# Fitting a minibinder to an archaeal DUF424 protein

A surface that mixes exposed backbone, hydrophobic side chains and charges poses a chemical problem: a binder must cover the greasy parts without stranding polar groups away from water. Here that surface belongs to an archaeal DUF424 family protein, and the binder is a 63-residue miniprotein. Nothing below is measured; every structure and outcome is a prediction.

Target sequence: MSSMRCEKTGETRMNFIVCAKQGPHANILVVTDADLIGKVIEEGKLQLDLTKKFYQGEEKTKDKVKVMLSTCSHLHLTGKGAVAIGVEMELVNSDKILYVNGVPHAQVIVEN

Starting binder: RKIYNIASPPGLFAKGKIDEEAFNRWLNAVKKILMKETSEKKAEEIVQDLKEKFKELFEELQQ

This is the structural model for those sequences.
Amino acid sequence: MSSMRCEKTGETRMNFIVCAKQGPHANILVVTDADLIGKVIEEGKLQLDLTKKFYQGEEKTKDKVKVMLSTCSHLHLTGKGAVAIGVEMELVNSDKILYVNGVPHAQVIVEN
Amino acid sequence: RKIYNIASPPGLFAKGKIDEEAFNRWLNAVKKILMKETSEKKAEEIVQDLKEKFKELFEELQQ
Repeated sequence: MSSMRCEKTGETRMNFIVCAKQGPHANILVVTDADLIGKVIEEGKLQLDLTKKFYQGEEKTKDKVKVMLSTCSHLHLTGKGAVAIGVEMELVNSDKILYVNGVPHAQVIVEN
Repeated sequence: RKIYNIASPPGLFAKGKIDEEAFNRWLNAVKKILMKETSEKKAEEIVQDLKEKFKELFEELQQ
């Protein structure tokens, strides 16, 4: 029943904060590792400010994120977990990942 | 379908205030990235879509 916690190791503990932003010309999916929300990550001249309203959203599992990523035209992925999903789905080229103090970020446009 | 990876250091990820100048620098960087993978015409179409969409996101990125 609801006590199947031992069956899903490691990956089920990592959740994501997801916001779908719909507009007249494109839809954007913002996916951020949940443990990064509220942090400001800096390195040199670069900054990922995850306190911004832009990153606020609902908590989703990895499996749900994968389904959602398959239907969006603009992906905004922040964090090791979120970017790894994009790489796994062949949406993110590892050569194009931006790193700020070890935290990966990727943006992807999908054209149909 | 076609997939473009467009993350870029200028603009949105620089320390400091996200303003119109920073946004335009980011769009220019994205266009350069896209032109390595597609025509200038297609890159400009994509950048224009981003520009229109950014107006909707601008307040959220500032606050």

The binder pairs its first strand with a target strand, follows with a loop, and lays its second helix alongside. Each step alters the parent, the best design so far, and only predicted improvements are carried forward. Residues are the binder's unless labelled as the target's.

## Step 1: E60->Q

E60, near the end of the second helix, rests against target K53. Judged against the parent, the variant's predicted hold is neither firmer nor looser.

Glutamine keeps that contact and hydrogen-bonds to the backbone of target K53 and F54. The negative charge seems dispensable here.

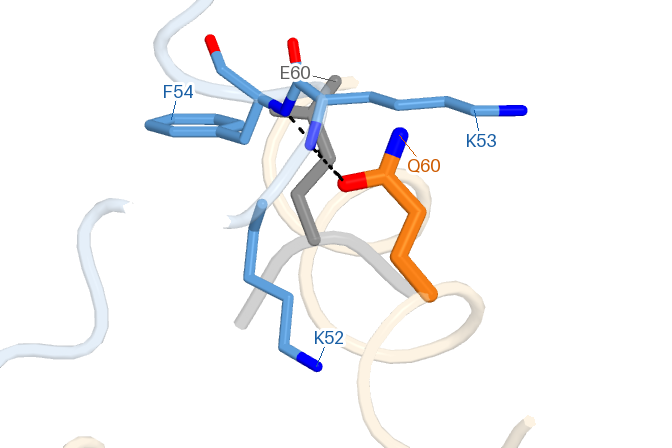
E60->Q near target K52, K53 and F54, with the old binder laid onto the new pose, the old side chain gray, the new one orange and target residues blue. Dashes in these pictures mark polar contacts in a single prediction; only those that persist from model to model count as bonds in the text.

## Step 2: N5->Q and K42->R

In the strand, N5 hydrogen-bonds to the backbone of target L91 and N93 and touches target V92 and K96. In the second helix, K42 forms a salt bridge with target E111. Honestly, the double mutant looks like an improvement in the model, and it becomes the parent.

The longer Q5 bonds to the backbone of target N93 and K96 and reaches target V108, while R42 keeps the salt bridge. Glutamine's reach or arginine's broader charged group could help, but neither is tested alone.

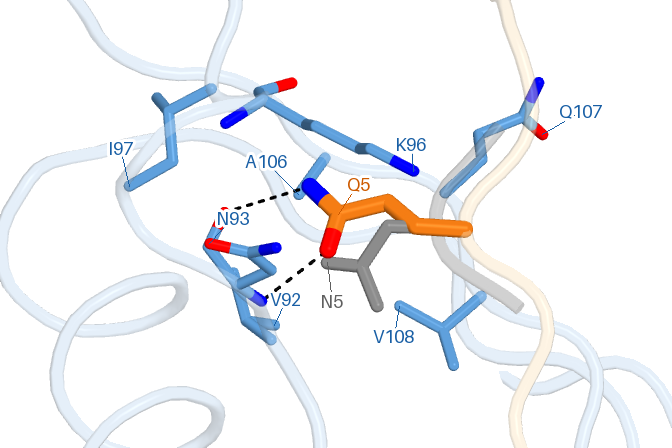
N5->Q among target V92, N93, K96 and V108.

## Step 3: Y4->N

Y4 pairs with target I109 through a hydrogen bond between their backbones. As for Y4->N, the binder is predicted to bind about as well as before.

Asparagine only grazes target V108 and I109. The thinner contact has no evident cost, suggesting that tyrosine contributes little net benefit.

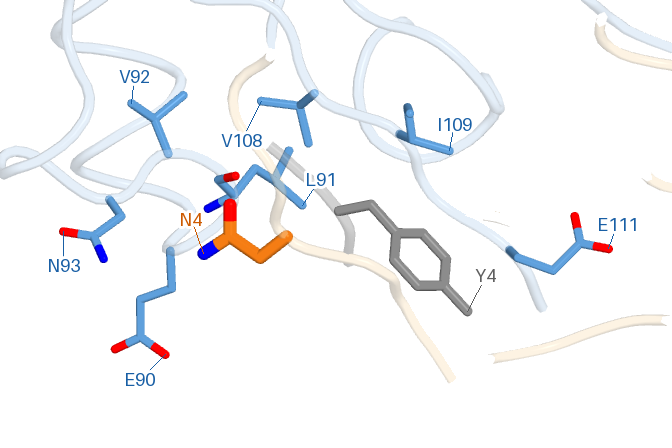
Y4->N beside target V108, I109 and E111.

## Step 4: I46->Q

I46, in the second helix, lightly brushes target H25 and E111. Against the parent, this variant's computed grip is neither tighter nor weaker.

Glutamine settles against target H25 and A26, but the salt bridge from R42 to target E111 disappears. Gain and loss may cancel.

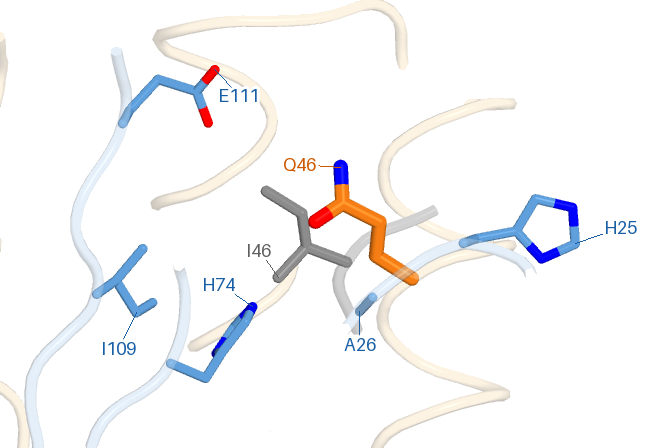
I46->Q with target H25, A26, H74 and E111.

## Step 5: D49->V

From the second helix, D49 meets the target loop spanning G23 to A26, hydrogen-bonding to target H25 and to the backbone of target H25 and A26. Frankly, the modelled mutant looks like a step backward.

Valine touches target A26 and I28 but makes none of those bonds. Hydrophobic contact apparently cannot replace a polar partner for this loop.

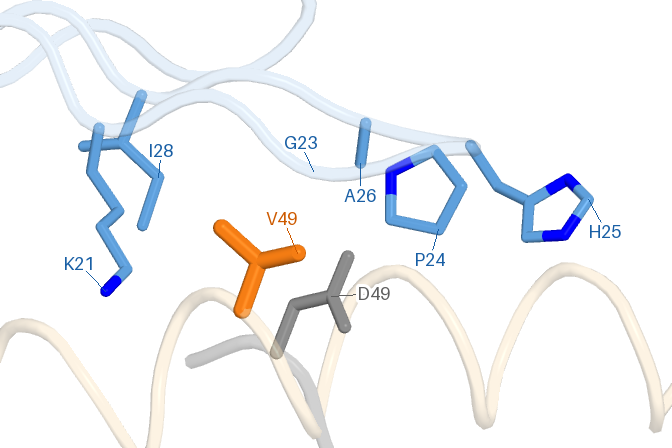
D49->V near target G23, P24, H25, A26 and I28.

## Step 6: E45->R

One helical turn earlier, E45 leans on target H25. With E45->R, the binder ends up with worse predicted binding.

Arginine scarcely reaches the histidine, and both K15 and D49 lose contacts. Reversing the charge may unsettle the helix beside this target loop.

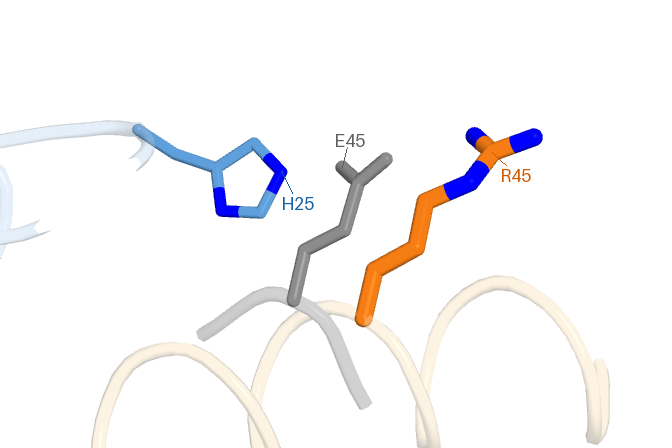
E45->R beside target H25.

## Step 7: R42->Q

R42 supplies the salt bridge to target E111. Judged against the parent, the variant's modelled hold is looser.

Glutamine hardly meets that glutamate. Y4 and T38 gain hydrogen bonds to it, while D49 and L50 lose some packing. A positive charge at position 42 probably anchors the helix better than neutral partners can.

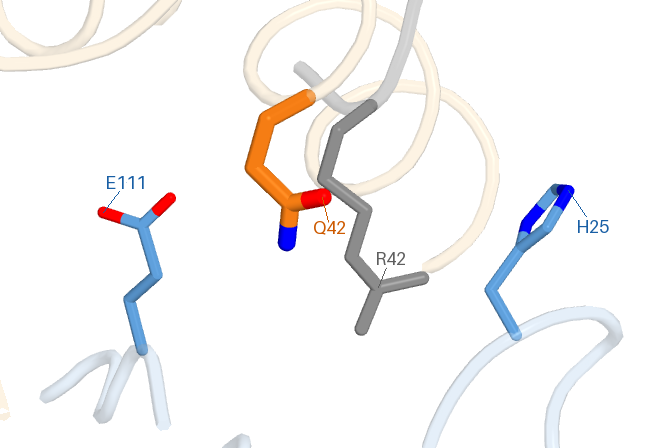
R42->Q near target H25 and E111.

## Step 8: A7->Q and E60->Y

A7, in the loop after the strand, skims target Q107. In this parent, E60 touches target K52 and bonds to the backbone of target K53. In the prediction, the pair looks like a wash.

Neither new residue keeps a steady target contact. The contacts do not explain why losing those of E60 is tolerated.

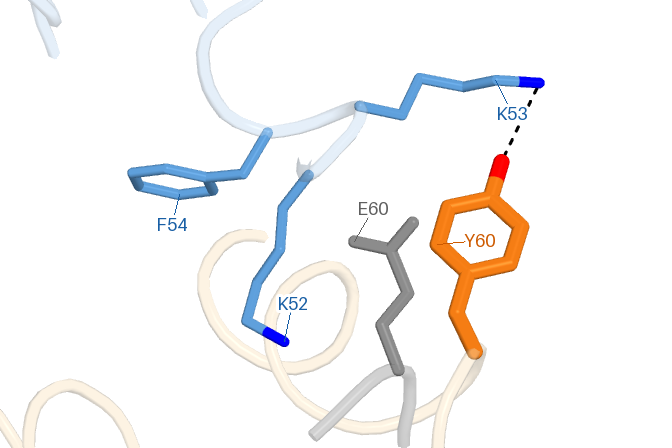
E60->Y with target K52, K53 and F54.

## Step 9: Y4->F

This substitution removes the hydroxyl from Y4, whose backbone pairs with target I109. The binder ends up binding better in the model, and this variant becomes the parent.

F4 keeps the backbone bond and now presses against target I109, as does I46. A purely hydrophobic ring plausibly suits that isoleucine better than the more polar tyrosine or asparagine.

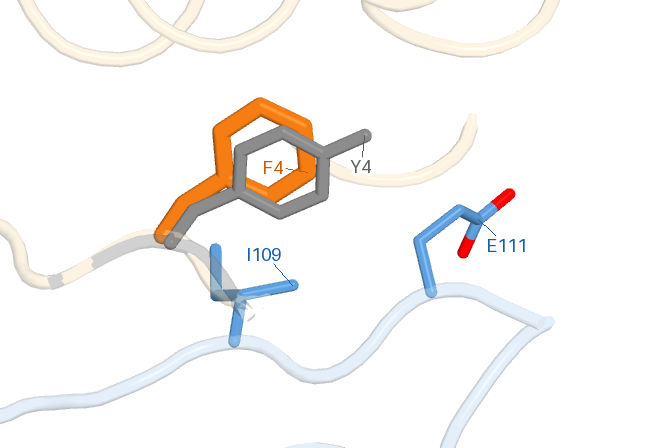
Y4->F beside target I109 and E111.

## Step 10: I3->A and E56->M

Strand residue I3 sits on target L91. E56, in the second helix, forms a salt bridge with target K21 and touches target K53. Compared with the parent, the predicted hold is looser.

Alanine still meets target L91, but methionine finds no lasting partner, and A7 and L12 lose contacts. Either the smaller hydrophobic side chain or the missing salt bridge could be responsible.

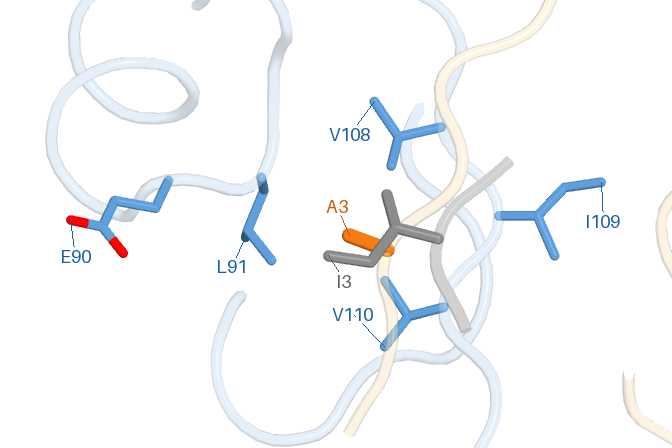
I3->A near target E90, L91 and V110.

## Step 11: L50->Q

L50, midway along the second helix, lies against target H74. Honestly, the computed result looks like a large step backward.

Glutamine hydrogen-bonds to target H74 and Q107, while A7 loses its backbone bond to target Q107 and L12 loses its packing. Burying an amide means stripping away its water, a cost the new bonds may not repay.

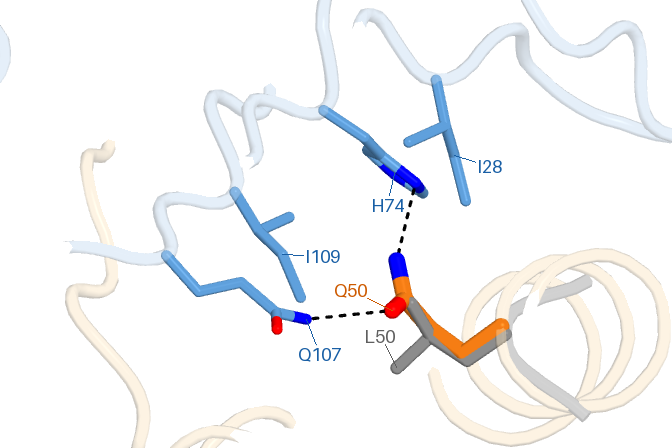
L50->Q among target I28, H74, Q107 and I109.

## Step 12: K15->V

Loop residue K15 forms a salt bridge with target E42, bonds to the backbone of target G44 and K45, and touches target L46. As for K15->V, the binder is expected to bind worse.

Valine retains only the backbone pairing and packing with target K45. Lysine's length and charged tip likely provide what is missing.

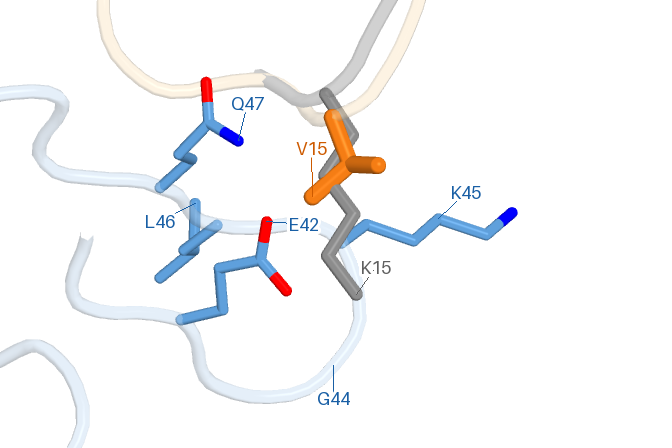
K15->V with target E42, G44, K45 and L46.

## Step 13: K53->V

The binder's K53, in the second helix, contacts target K21, Q22 and I28. Judged against the parent, the variant's predicted hold is firmer, making it the new parent.

Valine keeps target K21 and I28 and adds target F54, while E52, F54 and L61 of the binder gain contacts. A compact hydrophobic group probably suits this patch, and may also relieve repulsion from target K21.

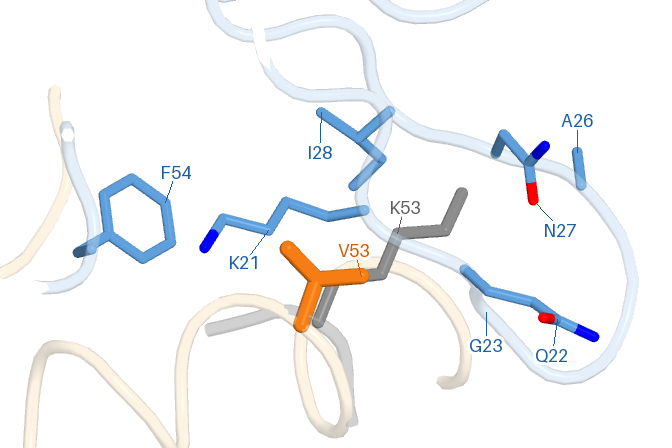
K53->V near target K21, Q22, I28 and F54.

## Step 14: S8->P

Loop residue S8 touches and hydrogen-bonds to target H105. On balance, the modelled mutant looks like a wash.

Proline gives up the bond and nestles against target L98 and H105, apparently an even trade.

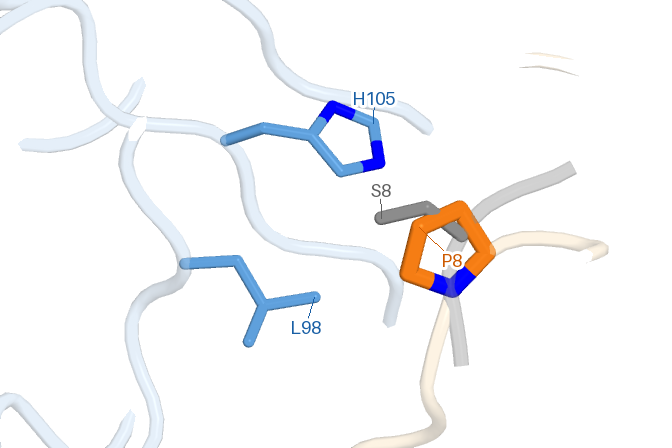
S8->P beside target L98 and H105.

## Step 15: D49->L

D49 touches target G23 and still bonds to the backbone of target H25 and A26. With leucine here, the binder ends up with far worse predicted binding.

Leucine spreads to target N27 and I28 without making those bonds, and E45 loses its backbone bond to target H25. As with valine, the target loop is probably left short of polar partners.

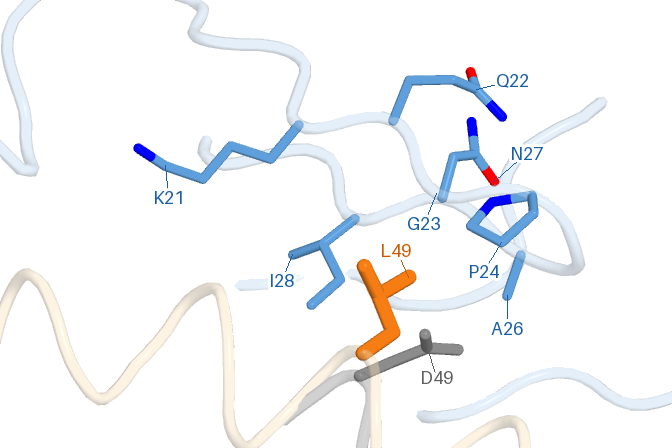
D49->L near target G23, A26, N27 and I28.

## Step 16: D49->W

Tryptophan replaces the same aspartate, the partner of the target's H25 and A26 backbone. Against the parent, the computed hold is far looser.

The ring covers much of the loop and reaches target H74, yet the hydrogen bonds vanish and E45 lets go of target H25. Hydrophobic replacements of very different sizes all lose, which points to chemistry more than bulk.

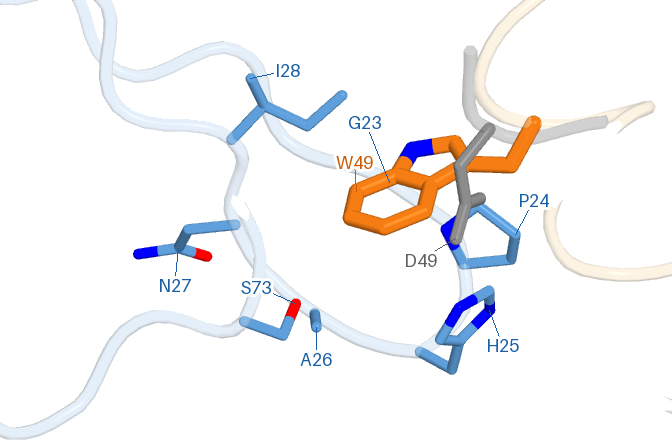
D49->W with target G23, P24, H25, A26, N27 and I28.

## Step 17: E60->F

E60 now touches target K52 and K53 and bonds to the backbone of target K53 and F54. Frankly, the prediction looks like a major setback.

Phenylalanine keeps only the contact with target K52. Lost hydrogen bonds cannot be the whole explanation, since tyrosine also lacks them and is tolerated alongside A7->Q. This later parent may depend more on position 60, but the contacts leave that unresolved.

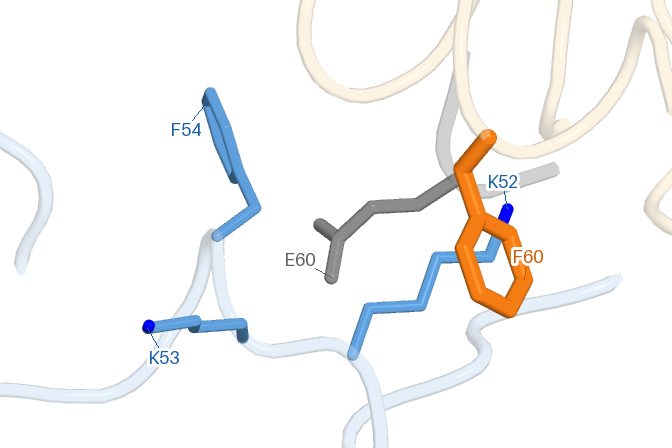
E60->F beside target K52, K53 and F54.

## The resulting design

The best design is the parent from step 13, carrying Y4->F, Q5 and R42 from step 2, and K53->V. It is predicted to bind far better than the start, and its interface is modelled with confidence.

Final binder: RKIFQIASPPGLFAKGKIDEEAFNRWLNAVKKILMKETSEKRAEEIVQDLKEVFKELFEELQQ

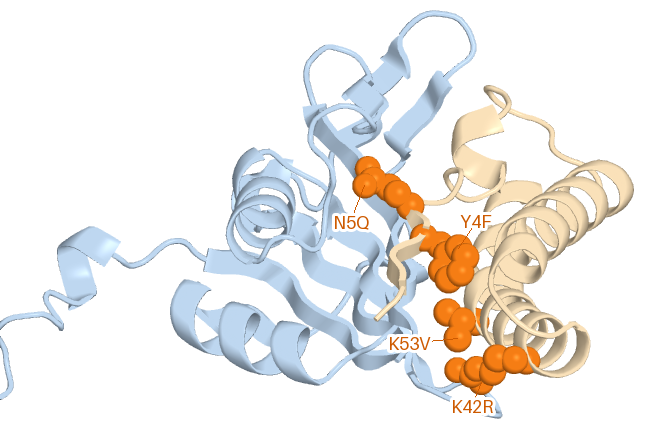
The final complex, with the target pale blue, the binder pale orange and side chains that differ from the start as orange spheres.

## What this target wants

Along the strand, the predictions favor backbone pairing with target Q107, I109 and E111, reinforced by phenylalanine at position 4. Glutamine at 5 and arginine at 42 are favored as a pair. In the second helix, they favor hydrophobic side chains around target I28: leucine at 50 and valine at 53.

Around that core, the predictions favor specific polar partners: aspartate at 49 for the target loop's backbone, glutamate at 45 beside target H25, lysine at 15 for target E42, and a positive charge at 42 for target E111. I3 and E56 are best kept, since changing them together hurts, and glutamate is the safest choice at 60. Positions 7, 8 and 46 tolerate the substitutions tried.

Above all, the predictions argue against hydrophobic residues at 49, an amide at 50 and phenylalanine at 60. Extra contact appears to help only when its chemistry matches the surface it covers.